The starting design is a 126-residue nanobody whose CDR2 runs along a strand of its target, a halobacterial output domain-containing protein from Haladaptatus, while CDR3 rests against a helix. All structures here are computed, and every change in binding is predicted rather than measured.

Target sequence: MTHDSSNDNETDTQTTEITYEIGEGESPSEAVVRATADLTNTPVIDLDPLYFVMDPVHLDGLFGESRRRPGHKEHSVTFSFNGCHISITRDTVVVRRQE

Starting design: EVQLLESGGGEVQPGGSLRLSCAASGFLVSKHDLSWYRQAPGKQREWVSTITVGGVAIYAESVKGRFTISRDNAKNTLYLQMSSLRAEDTAVYYCAAALEPLLFEGVDDEENYAYWGQGTLVTVKP

Numbering is sequential along each chain, not by an antibody scheme. Binder Ala57, Tyr59 and Glu61 form backbone hydrogen bonds with target Thr78, Ser76 and Glu74, respectively. Binder Val56, Ile58, Leu103 and Phe104 supply nonpolar contacts. Each round mutates the parent sequence, meaning the best design so far.

## Round 1

Is the p.Val56Trp variant predicted to retain, exceed or fall short of the parent sequence's binding?

Prediction: It falls far short. Valine fits against target Met54 and Phe79, whereas the tryptophan variant cannot be placed reliably. The large indole probably crowds a space suited to a small hydrophobic group.

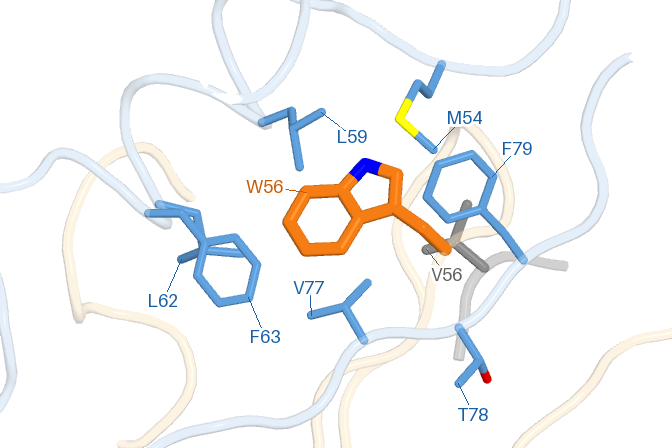
Mutation p.Val56Trp near target Met54 and Phe79, with the old side chain gray, the new one orange and target residues blue. Throughout, dashed lines are the polar contacts of just the one model drawn; the text follows the consensus of the predictions, so the two can differ.

## Round 2

Does predicted binding rise after p.Ala57Leu + p.Asp108Tyr + p.Asp109Glu?

Prediction: No, it falls sharply. In the parent, Ala57 pairs with target Thr78, Asp108 grazes target Arg69, Lys73 and His75, and Asp109 has no lasting partner. The variant finds no dependable position. Losing an acid near basic residues may hurt, but no mutation is isolated.

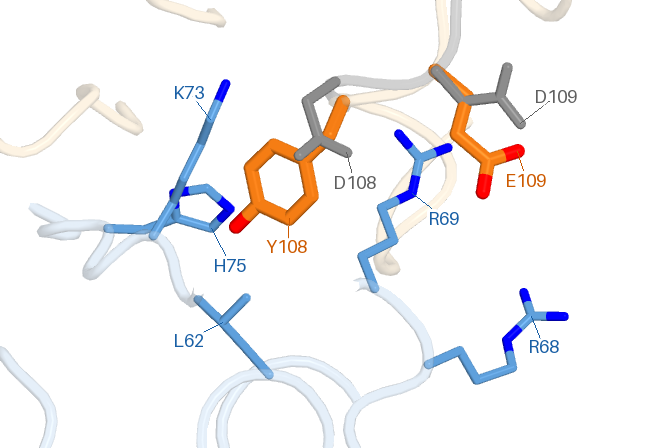
Mutations p.Asp108Tyr + p.Asp109Glu, overlaid on the parent's pose, with target Arg69, Lys73 and His75.

## Round 3

Should we expect p.Ala57Leu + p.Ile58His to bind worse than the parent sequence?

Prediction: Yes, far worse. Ile58 lies against target His75 and Val77, beside the backbone bond made by binder Ala57. Polar histidine may suit that patch poorly, though the variant's placement is uncertain and Leu57 could also be responsible.

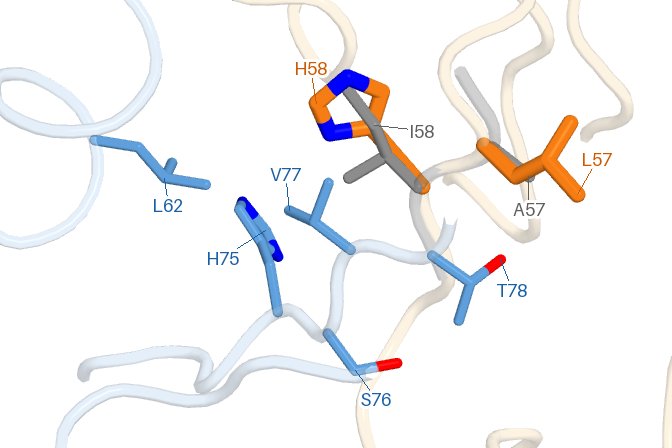
Mutations p.Ala57Leu + p.Ile58His, overlaid on the parent's pose, with target His75, Val77 and Thr78.

## Round 4

What is the expected affinity change for p.Ala57Glu + p.Phe104Pro?

Prediction: A large decrease. Phe104 nestles among target Met54, His58, Leu59 and Leu62, a surface proline is too small to cover. No convincing complex emerges. Since Ala57 bonds through its backbone, the lost aromatic ring seems the likelier cause.

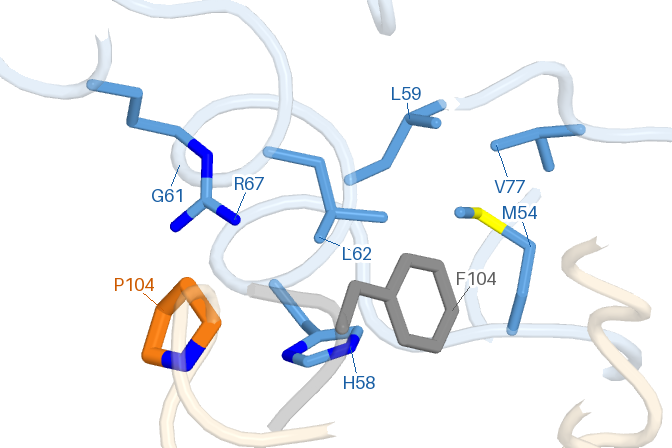
Mutation p.Phe104Pro with target Met54, His58, Leu59 and Leu62.

## Round 5

Before ordering p.Ile58Ser + p.Phe104Ser, should we expect better or worse binding than the parent's?

Prediction: Worse; binding drops steeply. Ile58 covers target Val77, and Phe104 covers target Leu59 and Leu62. Small, polar serines presumably leave these hydrophobic surfaces exposed, and the variant has no clear docking position.

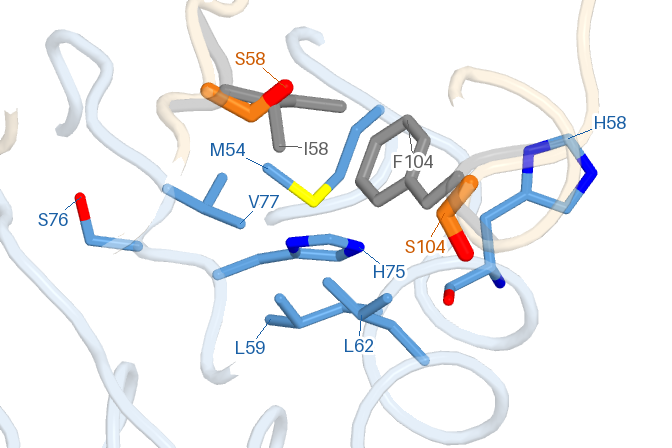
Mutations p.Ile58Ser + p.Phe104Ser, overlaid on the parent's pose, with target Leu59, Leu62 and Val77.

## Round 6

Does p.Ala57Glu + p.Leu103Pro retain, exceed or fall short of the parent's modelled binding?

Prediction: It exceeds it, and both mutations carry forward. Glu57 keeps the backbone bond to target Thr78 and adds packing there. Pro103 meets target His58 more lightly than leucine, while binder Asp108 gains a hydrogen bond to target His75. Proline may steady CDR3, though either mutation could explain the gain. Tolerance of Glu57 points to Pro104 as round 4's problem.

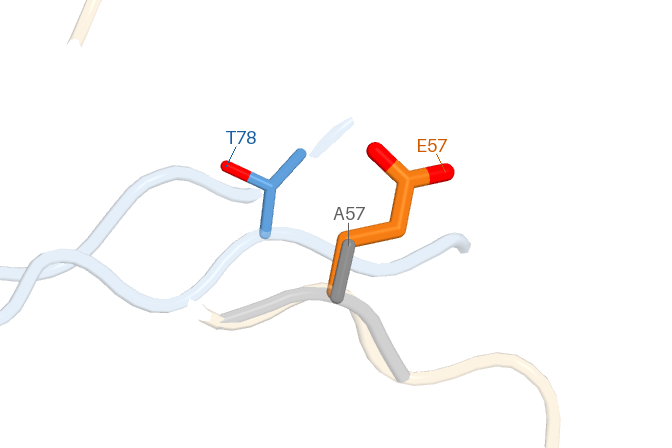
Mutation p.Ala57Glu beside target Thr78.

## Round 7

Does computed binding rise after p.Gly54Phe + p.Val56Asp + p.Leu102Val?

Prediction: No, it falls a long way. Gly54 and Leu102 only brush target Val53 and His58, respectively, but Val56 sits against target Met54 and Phe79. Burying a charge there is plausibly the main cost, although there is no trustworthy variant structure to check.

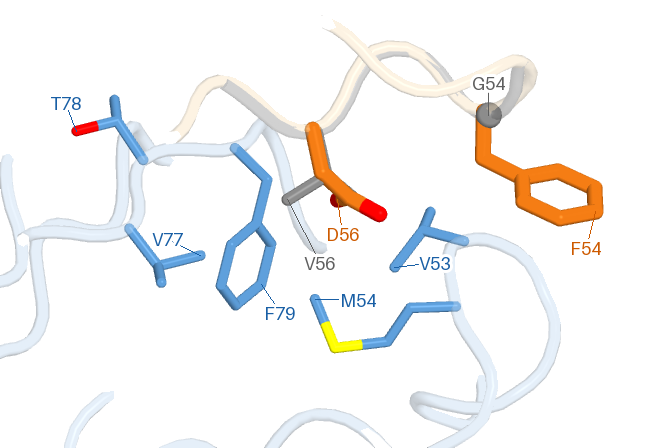
Mutations p.Gly54Phe + p.Val56Asp, overlaid on the parent's pose, with target Val53, Met54 and Phe79.

## Round 8

In choosing designs to keep, should we expect p.Gly55Asp to bind worse than the parent sequence?

Prediction: No, it should bind better, and it becomes the parent. Glycine skims target Thr78, and aspartate skims target Phe79 as well. Elsewhere, binder Pro103 settles against target His58. These light local contacts explain little, so the benefit may be indirect.

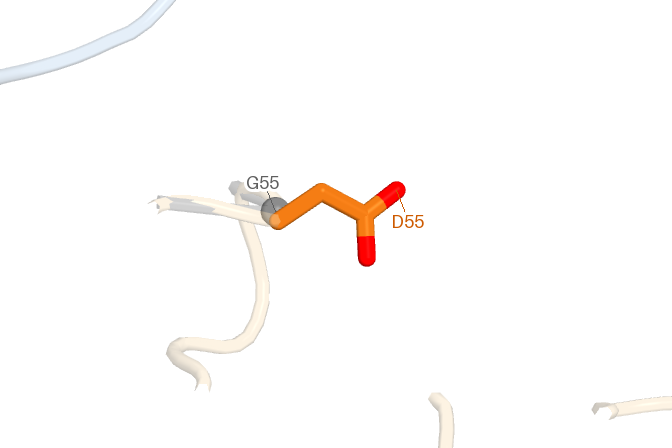
Mutation p.Gly55Asp, with no target residue close enough to draw.

## Round 9

What affinity change is expected for p.Pro103Asn + p.Phe104Asn + p.Glu105Asn?

Prediction: A large decrease. Pro103 leans on target His58 and Glu105 on target Leu62, flanking the binder's Phe104 ring. Three polar amides probably cannot replace this packing, and the binder's position becomes uncertain.

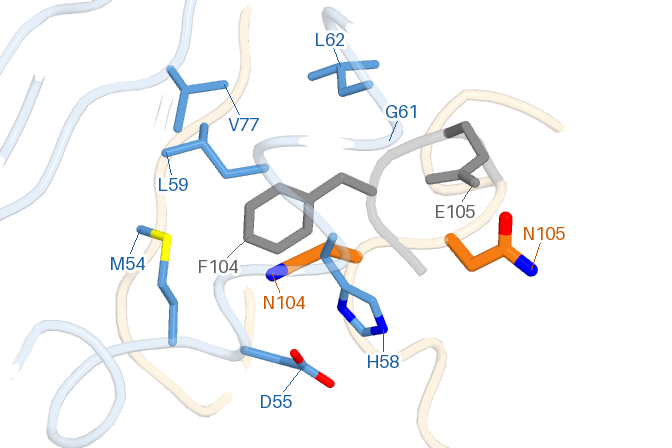
Mutations p.Phe104Asn + p.Glu105Asn, overlaid on the parent's pose, with target His58, Leu59 and Leu62.

## Round 10

Is p.Asp55Met + p.Phe104Gln + p.Glu105Phe predicted to bind better or worse than the parent sequence?

Prediction: Much worse. Asp55 has only glancing contacts, while Phe104 and Glu105 both meet target Leu62. The variant docks unconvincingly, suggesting that a ring at binder position 105 does not replace one at 104, though Met55 may contribute.

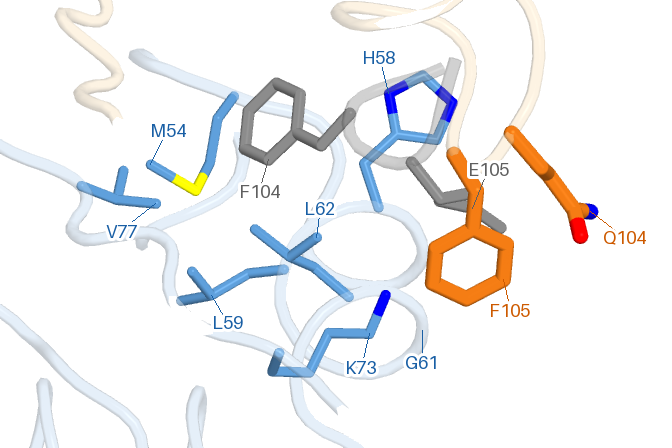
Mutations p.Phe104Gln + p.Glu105Phe, overlaid on the parent's pose, with target Met54, His58 and Leu62.

## Round 11

Does p.Gly54Lys + p.Gly106Leu + p.Asp109Arg retain, exceed or fall short of the parent's predicted binding?

Prediction: It exceeds it, and all three mutations are kept. Lys54 rests against target Val53, which glycine hardly reaches, probably using the nonpolar stem of its side chain. Binder positions 106 and 109 lack steady contacts before and after, but indirect contributions remain possible.

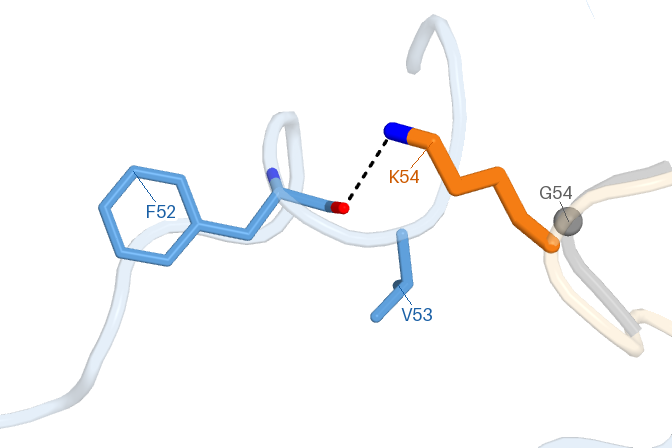
Mutation p.Gly54Lys with target Phe52 and Val53.

## Round 12

Does modelled binding rise after p.Leu102Gln + p.Phe104His?

Prediction: No, it falls heavily. Leu102 merely grazes target His58, so suspicion rests on the well-packed Phe104. Histidine is aromatic but smaller and more polar, likely a poor match for the target's methionine and leucines. No reliable arrangement is found.

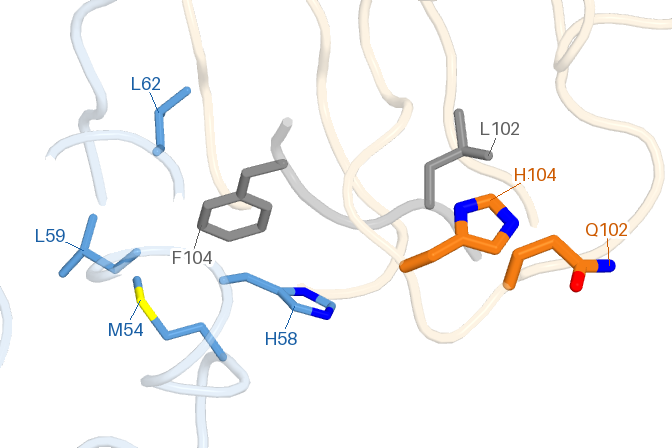
Mutations p.Leu102Gln + p.Phe104His, overlaid on the parent's pose, with target Met54, His58, Leu59 and Leu62.

## Round 13

Should we expect p.Glu57Thr + p.Phe104Lys to bind worse than the parent sequence?

Prediction: Yes, far worse. Threonine could in principle keep Glu57's backbone bond to target Thr78, but lysine brings a charge to Phe104's largely hydrophobic site. That may be why the variant cannot be confidently placed.

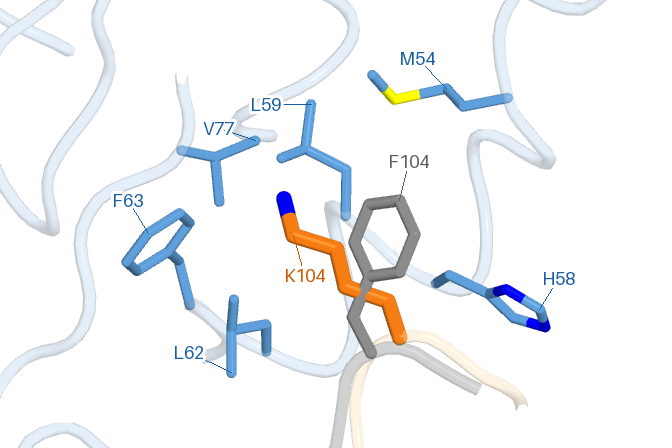
Mutation p.Phe104Lys, overlaid on the parent's pose, with target Met54, Leu59 and Leu62.

## Round 14

What is the expected affinity change for p.Thr52Leu?

Prediction: A large decrease. Neither residue touches the target consistently, so contacts do not explain this. Leucine might distort CDR2 from within.

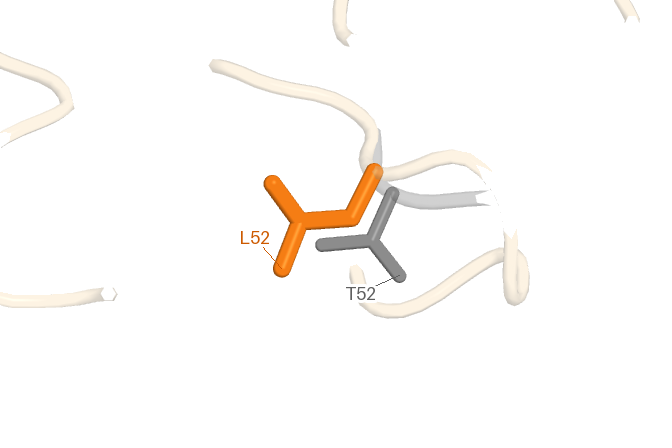
Mutation p.Thr52Leu, with no target residue near enough to show.

## Round 15

If we order p.Arg109Glu, should we expect better or worse binding than the parent's?

Prediction: Neither, it is about the same, and Arg109 stays. Neither side chain holds a target contact, which fits this indifference to charge reversal.

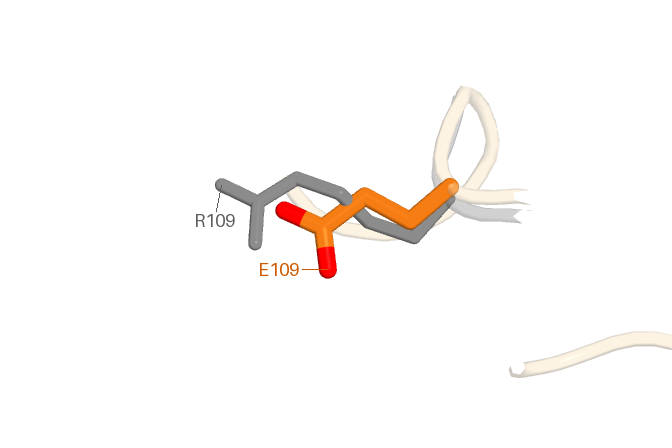
Mutation p.Arg109Glu, with no target residue within drawing range.

## Round 16

Does p.Ile58Leu + p.Leu102Arg + p.Phe104Val retain, exceed or fall short of the parent's computed binding?

Prediction: It falls short. Leu58 keeps target Val77 but loses His75, and Arg102 gives up a faint contact with target His58. Val104 reaches target Met54 and His58 but no longer Leu59 or Leu62. Binder Glu105 gains packing and a hydrogen bond with target His58, apparently too little to compensate.

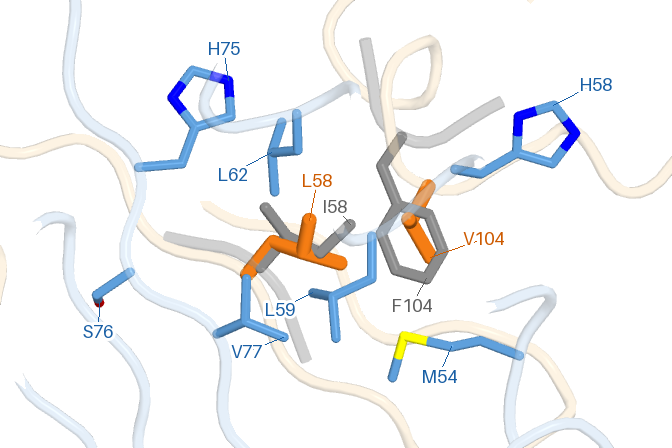
Mutations p.Ile58Leu + p.Phe104Val with target Met54, His58, Leu59, Leu62, His75 and Val77.

## The resulting design

The best design comes from round 11 and is predicted to bind far better than the start. It carries p.Gly54Lys + p.Gly55Asp + p.Ala57Glu + p.Leu103Pro + p.Gly106Leu + p.Asp109Arg, and its interface is modelled with confidence.

Final sequence: EVQLLESGGGEVQPGGSLRLSCAASGFLVSKHDLSWYRQAPGKQREWVSTITVKDVEIYAESVKGRFTISRDNAKNTLYLQMSSLRAEDTAVYYCAAALEPLPFELVDREENYAYWGQGTLVTVKP

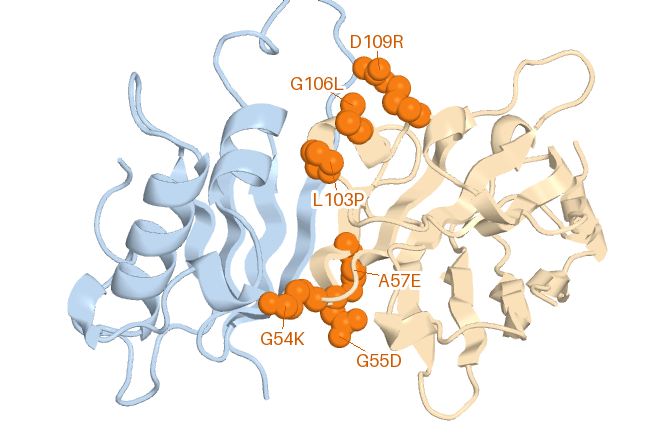
The final complex, with the target pale blue, the binder pale orange and side chains that differ from the start as orange spheres.

The predictions favor a hydrophobic center on the binder: Phe104 against target Met54, His58, Leu59 and Leu62, compact Val56 against target Met54 and Phe79, and Ile58 against target His75 and Val77. Alongside it, binder residues 57 and 59 pair through their backbones with the target strand. Framework Trp47, Glu61 and Lys64 add packing, and binder Asp108 hydrogen-bonds to target His75.

At the binder's rim, the predictions favor Asp55, the only gain traced to a single mutation, and Lys54, Glu57 and Pro103 within their combinations. Position 109 accepts either charge. They disfavor tryptophan at 56, leucine at 52 and, probably, polar or charged groups in the hydrophobic center. Every variant lacking Phe104 fares worse, and although each carries other mutations, the pattern favors keeping a large, nonpolar ring there.